# Nanobody design against a Streptomyces DUF6233 domain-containing protein

Target sequence: MKTHFVVQQKRTPRSPEPAFIHLSDCTMIEGTPHPIRPDEARAALADPNIEPCRFCRPDTGLGILE

Starting nanobody, numbered sequentially along the chain: QVQLVESGGGLVQAGDSLRVSCAGSGFFFRLYNMGWFRQAPGKEREFVASIRYDGTIKYADSVRGRFTISRDNAESMMYLQMNSLKPEDTAVYYCAATFWWEADPEDPEEYNYWGQGTQVTVSS

Structure prediction before any mutation:
Amino acid sequence: MKTHFVVQQKRTPRSPEPAFIHLSDCTMIEGTPHPIRPDEARAALADPNIEPCRFCRPDTGLGILE
Amino acid sequence: QVQLVESGGGLVQAGDSLRVSCAGSGFFFRLYNMGWFRQAPGKEREFVASIRYDGTIKYADSVRGRFTISRDNAESMMYLQMNSLKPEDTAVYYCAATFWWEADPEDPEEYNYWGQGTQVTVSS
């Protein structure tokens, strides 16, 4: 399978932590992730509730400059 | 910033149809559960309909069979088609969104974001 992006929702409704974008092969994924296209992943990272995974760094793969 | 903007409200006669819309911006619409609520003067806000991120739909008993909720993820829009309108449907209709996949769709406290509302008035 080619590397794809997935979104992981927060683990509980009241968690202060954000949801995360991962690469599909990331070992840090928890729960049931939802696949998304690269253009969607780029848009999703602008969402105030979504952050890139710090381990697999999908933001680097999407060409996002900080 | 997250914004939800309702439109399409108006004054209609009993038996008419009306379609209200909700435009979302500032968030990744496709992953949010969306809902319609309404509030009539002197009453508490009540659940009307919901559509989850995965397309699962729920209706309040009072509107089932008359109202149809839908979403267009490509355009970041949610719709409520209201048929066979009754005077008791008169209310301000609110669009709401939550990133919480497991949220109770009928509980307004579970929704993170709200629009300003659009007035629907049904005269007899």
């Amino acid at each position: 399978m080619k590397t794809h992006f997935v979104v992981q929702q927060k683990r509980t409704p009241r968690s202060p932590e954000p949801a995360f974008i991962h690469l599909s092969d990331c070992t840090m994924i928890e729960g049931t992730p939802h696949p998304i296209r690269p253009d969607e992943a780029r848009a999703a990272l602008a969402d105030p509730n979504i952050e890139p995974c710090r381990f697999c760094r999908p933001d680097t793969g999407l060409g996002i400059l900080e | 910033q997250v914004q939800l903007v309702e439109s399409g409200g108006g004054l209609v006669q009993a038996g008419d149809s009306l379609r209200v819309s909700c435009a979302g911006s500032g968030f990744f619409f496709r992953l949010y559960n969306m809902g319609w609520f309404r509030q009539a003067p002197g009453k508490e806000r009540e659940f009307v309909a919901s559509i989850r991120y995965d397309g699962t739909i729920k209706y309040a008993d009072s509107v089932r069979g008359r109202f149809t909720i839908s979403r267009d993820n490509a355009e970041s829009m949610m719709y409520l088609q209201m048929n066979s309108l009754k005077p008791e449907d008169t209310a301000v209709y609110y669009c709401a969104a939550t990133f919480w996949w497991e949220a109770d769709p009928e509980d307004p406290e579970e929704y993170n974001y709200w629009g300003q509302g659009t007035q629907v008035t049904v005269s007899s």

Nothing was tested at the bench; all structures and effects on binding are computed predictions.

## 1. L31Y and W100D

The binder's Leu31 (CDR1) rested against target Val7, and its Trp100 (CDR3) against target Pro13. The double mutant underperformed the starting design in silico and was dropped. It could not be placed reliably on the target, so contacts offered no explanation.

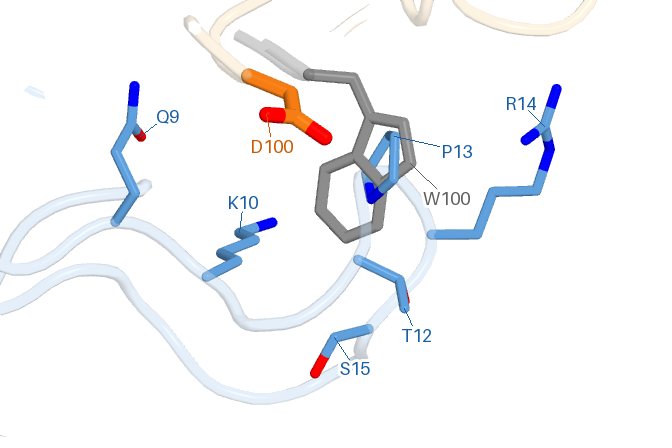
W100D near target Gln9, Lys10 and Thr12 to Ser15, with the old side chain gray, the new one orange and target residues blue. Dashes in these pictures mark polar contacts in a single prediction; the text goes by what most predictions agree on, which may be fewer bonds.

## 2. F99L

In CDR3, Phe99 lay against target Gln9, Ala19, Asn49 and Ile50, with a backbone hydrogen bond to Gln9. Leucine was expected to enhance affinity and was carried forward. It retained only the Ala19 and Asn49 contacts, while binder Phe28 gained target Ala43 and binder Trp101 gained target Val7. Binder Arg30 lost a hydrogen bond to the target backbone at Pro35. A smaller hydrophobic side chain may have let the neighbouring aromatics settle closer.

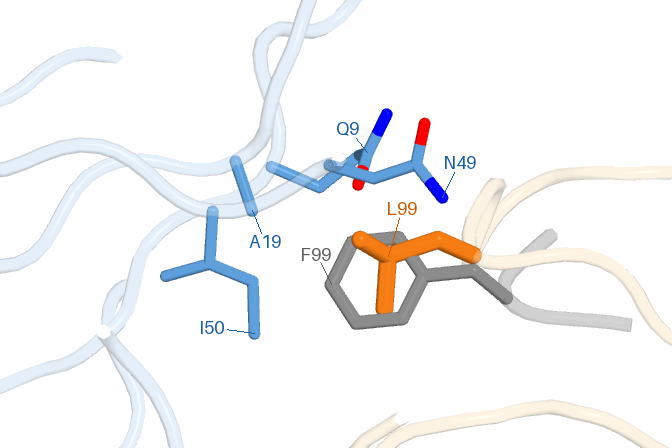
F99L among target Gln9, Ala19, Asn49 and Ile50.

## 3. E110P

Glu110 in CDR3 had no stable contact with the target. With proline, predicted affinity was essentially unchanged, and the mutation was not kept. Proline met target Pro13, binder Glu102 made a backbone hydrogen bond to target Gln9, and binder Glu109 formed a salt bridge with target Arg14, all without net benefit.

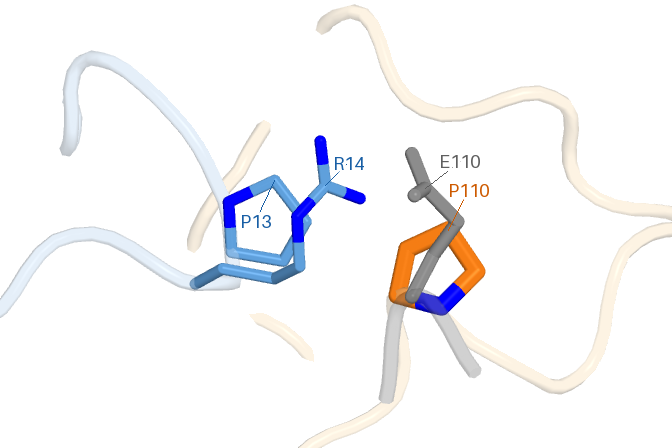
E110P beside target Pro13 and Arg14.

## 4. Y53F and W100F

Tyr53 in CDR2 leaned on target His34, and binder Trp100 on target Pro13. This mutant came out ahead in the prediction and became the best design so far. Binder Phe53 kept the histidine contact, while Phe100 spread along target Arg11, Thr12 and Pro13. Binder Leu99 gained a hydrogen bond between its backbone and that of target Lys10, and binder Glu102 engaged target Gln9. The smaller ring at 100 may have fitted this loop better, although neither mutation was tried alone.

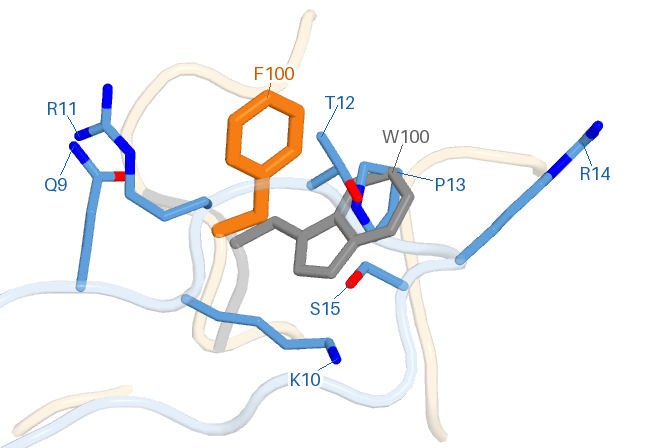
W100F along the target loop from Gln9 to Ser15.

## 5. F53H

Binder Phe53 sat against target His34. Predicted affinity decreased with histidine, so phenylalanine stayed. The new ring made no lasting contact, and the backbone bond from binder Leu99 to target Lys10 disappeared. A smaller, more polar ring probably covered the target histidine less well than phenylalanine or tyrosine.

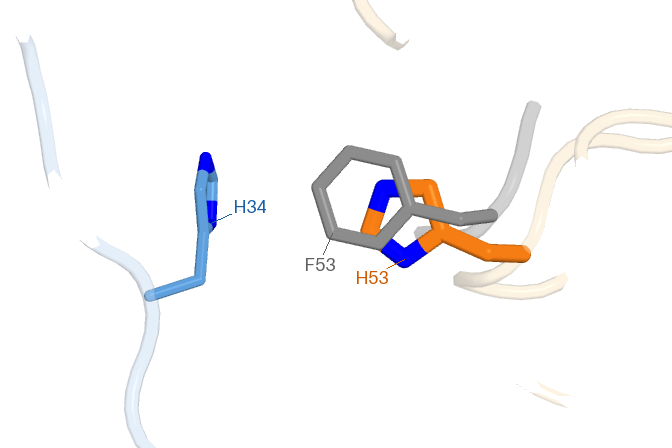
F53H beside target His34.

## 6. F100D and N112D

In CDR3, Phe100 covered target Arg11 to Pro13, and Asn112 hydrogen-bonded to that proline's backbone. The mutant came out behind in the prediction and was discarded. Binder Asp112 formed a salt bridge with target Lys10, but Asp100 touched only the proline, and binder Leu99 lost its backbone bond. Losing the aromatic surface plausibly outweighed the new charge pair.

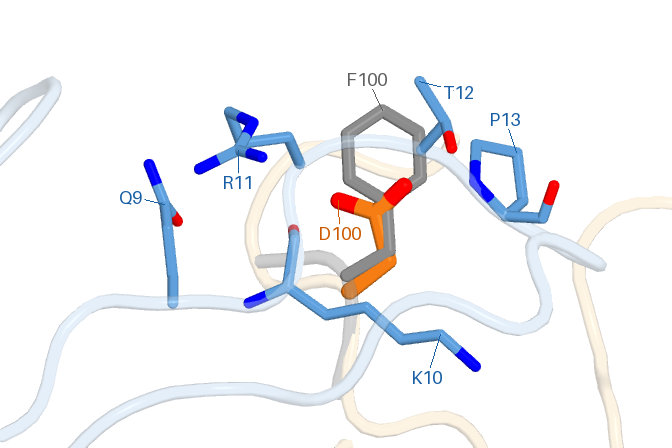
F100D with target Gln9 to Pro13.

## 7. Y113Q

Tyr113, at the end of CDR3, lay against target Asn49 and hydrogen-bonded to it. The glutamine mutant outperformed the best design so far in silico and replaced it. Glutamine only grazed Asn49, but binder Val2 now met target Pro48, and binder Phe100 and Asn112 both reached target Lys10. Removing the bulky ring may have allowed a closer fit elsewhere.

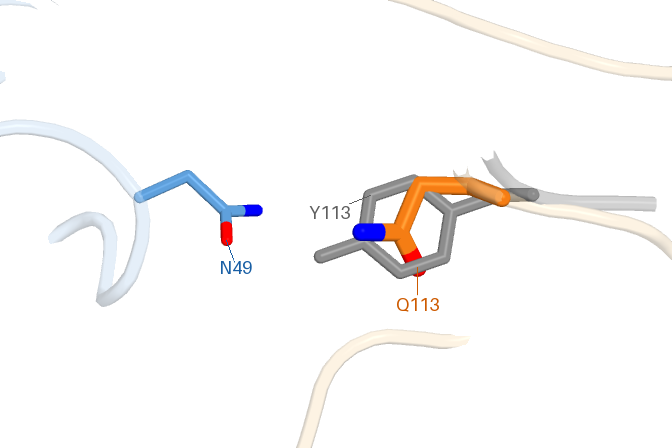
Y113Q beside target Asn49.

## 8. L99F

Binder Leu99 touched target Ala19, Asn49 and Ile50 and shared a backbone bond with Lys10. Restoring phenylalanine was expected to reduce affinity sharply, and leucine was retained. The ring regained target Gln9, but the Lys10 bond vanished, along with contacts from binder Val2, Phe100 and Glu102. Its bulk probably pushed CDR3 out of alignment with the target loop.

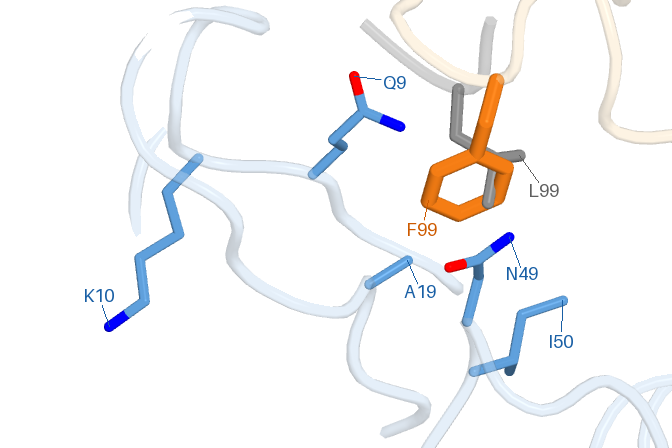
L99F among target Gln9, Lys10, Ala19, Asn49 and Ile50.

## 9. T98V

Thr98 in CDR3 made no persistent target contact. Valine brought a large decrease in predicted affinity and was rejected. It touched target Pro13, and binder Glu102 and Glu109 gained hydrogen bonds. However, binder Leu99 lost its Lys10 bond and Asn49 contact on the target, and binder Phe100 also lost Lys10. Since valine and threonine are similar in size, the hydroxyl may have helped shape CDR3.

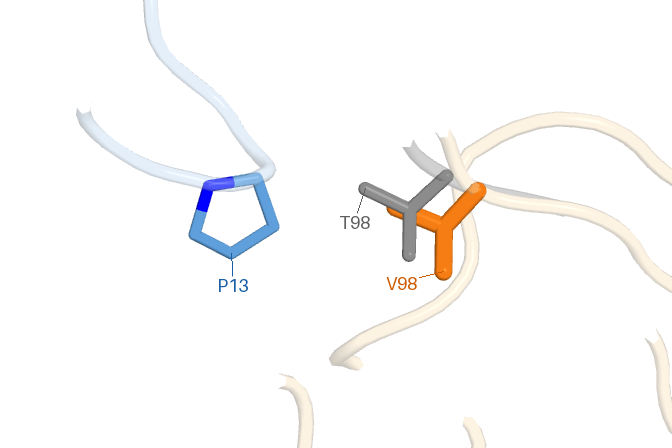
T98V near target Pro13.

## 10. G26F and L31M

In CDR1, Gly26 brushed target Pro48 and Leu31 rested on target Val7. The pair underperformed in silico and was dropped. Phenylalanine merely skimmed target Ala46 to Pro48, while methionine traded Val7 for target His34. Binder Phe28 shifted its contacts, and binder Asn112 lost its hydrogen bond. Leaving Val7 may have been costly, but the two effects were not separated.

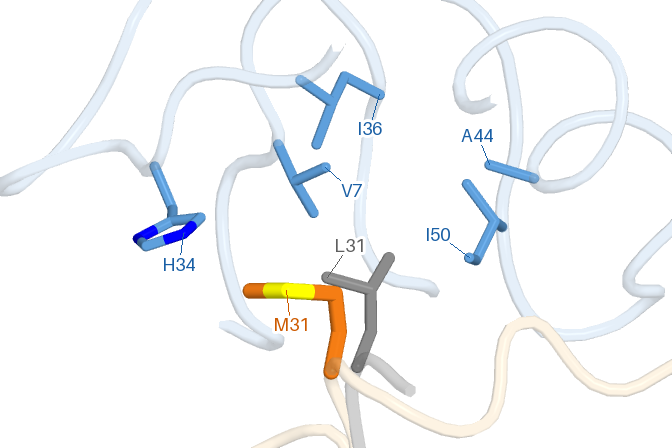
L31M among target Val7, His34, Ile36, Ala44 and Ile50.

## 11. E109D

Glu109 in CDR3 made only glancing contact with target Pro13. Aspartate came out about level in the prediction and was not adopted. It lightly touched target Pro13 and Arg14, suggesting a peripheral position where the acid's length mattered little.

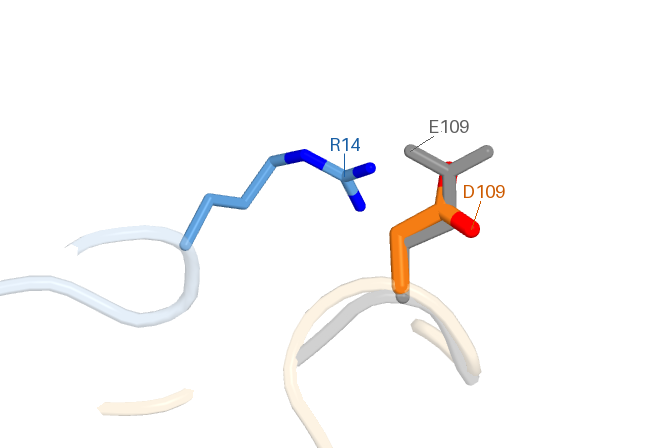
E109D near target Arg14.

## 12. G26L and N112D

Binder Gly26 grazed target Pro48, while binder Asn112 touched target Lys10 and bonded to the Pro13 backbone. Predicted affinity hardly moved, and neither mutation was kept. Leucine only brushed target Ala46 to Pro48, apparently burying little surface, and aspartate formed a salt bridge with target Lys10.

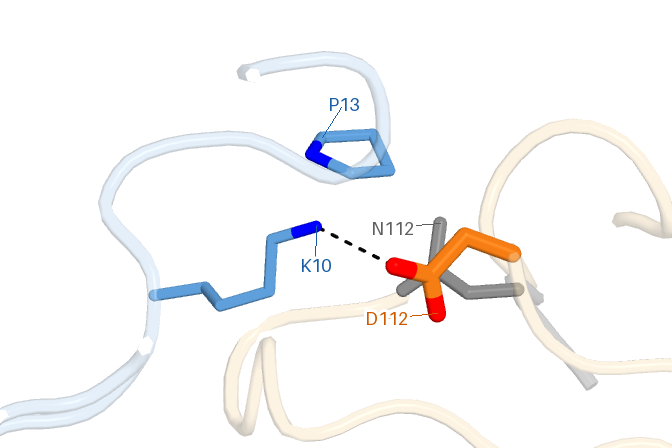
N112D, from the double mutant, with target Lys10 and Pro13.

## 13. N112D

Binder Asn112, which contacted target Lys10 and Pro13, was next mutated alone. The mutant roughly tied with the best design so far in silico and was set aside. The salt bridge to Lys10 replaced the earlier contacts, probably an even trade. In hindsight, this pointed to F100D as the likely liability in mutant 6.

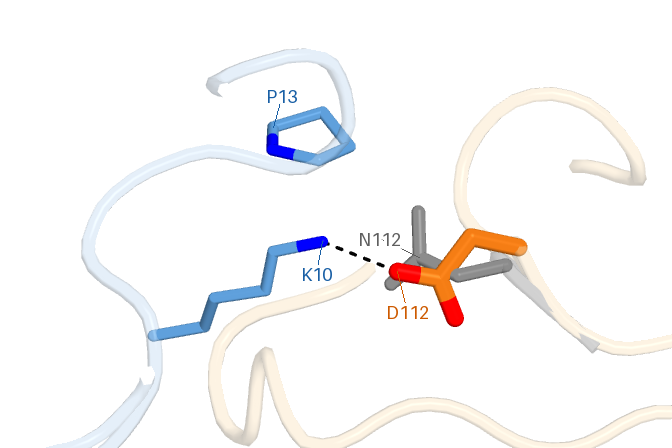
N112D alone, with target Lys10 and Pro13.

## 14. L99Y and W101Y

In CDR3, Leu99 engaged target Lys10, Ala19, Asn49 and Ile50. Binder Trp101 covered target Val7, Gln9 and His34, with a backbone hydrogen bond to Gln9. The mutant fell far behind in the prediction and was discarded. No trustworthy binding arrangement emerged. Tyrosine may have crowded position 99 as phenylalanine seemed to, though losing the tryptophan could also have contributed.

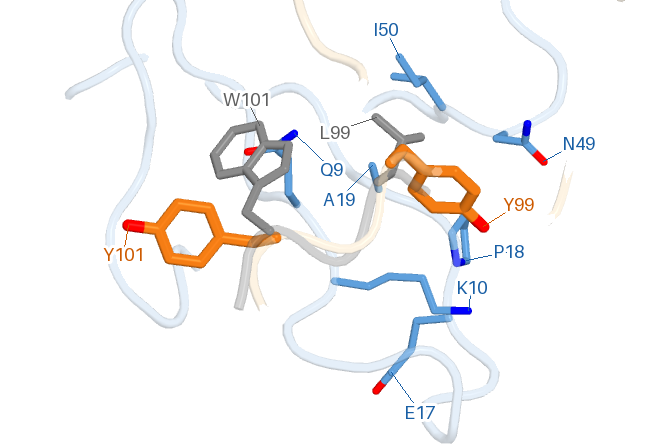
L99Y and W101Y near target Gln9, Lys10, Ala19, Asn49 and Ile50.

## 15. Y32L and F100L

Tyr32 in CDR1 hydrogen-bonded to target Asp47 and Asn49, and binder Phe100 lined target Lys10 to Pro13. Together the leucines were expected to reduce affinity greatly, and both were dropped. The mutant's placement was too uncertain to read contacts from. Leucine lacks both a hydroxyl and a flat ring, so either site could have suffered.

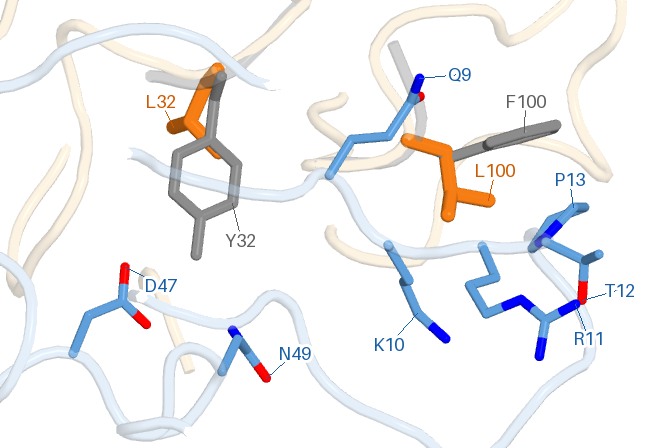
Y32L and F100L laid onto the earlier design's pose, with target Gln9 to Pro13, Asp47 and Asn49.

## 16. L31E and E110Y

Binder Leu31 sat against target Val7, and binder Glu110 scarcely reached target Pro13. Predicted affinity decreased steeply, and the mutant was rejected. Tyrosine lay against Pro13, while the new glutamate kept Val7 and hydrogen-bonded to target Gln9 and His34. Binder Trp101 lost its Val7 and His34 contacts and its bond to Gln9. The glutamate may have displaced the tryptophan, although it was not tried alone.

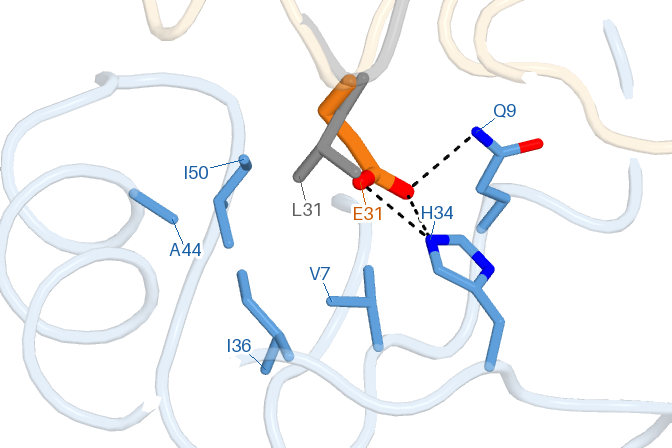
L31E among target Val7, Gln9, His34, Ile36, Ala44 and Ile50.

## Final design

The overall best carried Y53F, F99L, W100F and Y113Q. It far outperformed the starting design in silico, with a confidently predicted interface.

Final sequence: QVQLVESGGGLVQAGDSLRVSCAGSGFFFRLYNMGWFRQAPGKEREFVASIRFDGTIKYADSVRGRFTISRDNAESMMYLQMNSLKPEDTAVYYCAATLFWEADPEDPEEYNQWGQGTQVTVSS

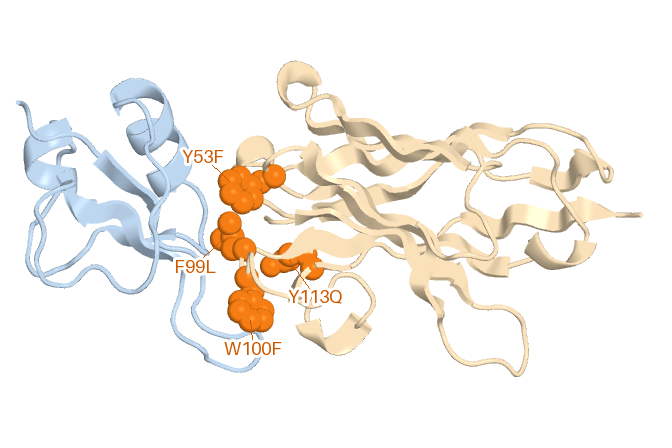
The final complex, with the target pale blue, the binder pale orange and side chains that differ from the start as orange spheres.

## What the predictions favored

CDR3 carried much of the interface. The predictions favored leucine at binder position 99, its backbone paired with target Lys10; phenylalanine at 100, along target Lys10 to Pro13; and tryptophan retained at 101, over target Val7, Gln9 and His34. Glutamine was preferred to tyrosine at 113, while 112 accepted asparagine or aspartate.

In CDR1 and CDR2, the best design used hydrophobic Phe28 against the target helix at Glu40 to Ala44, Leu31 on target Val7, and Phe53 on target His34. Binder Arg30 paired with target Glu40, and binder Tyr32 hydrogen-bonded to target Asp47 and Asn49.

The predictions argued against an aromatic at binder position 99, valine at 98 and histidine at 53, and, from double mutants only, acids at 31 or 100. Extra peripheral contacts and salt bridges brought no predicted gain; a close fit of CDR3 along the target loop appeared to matter more.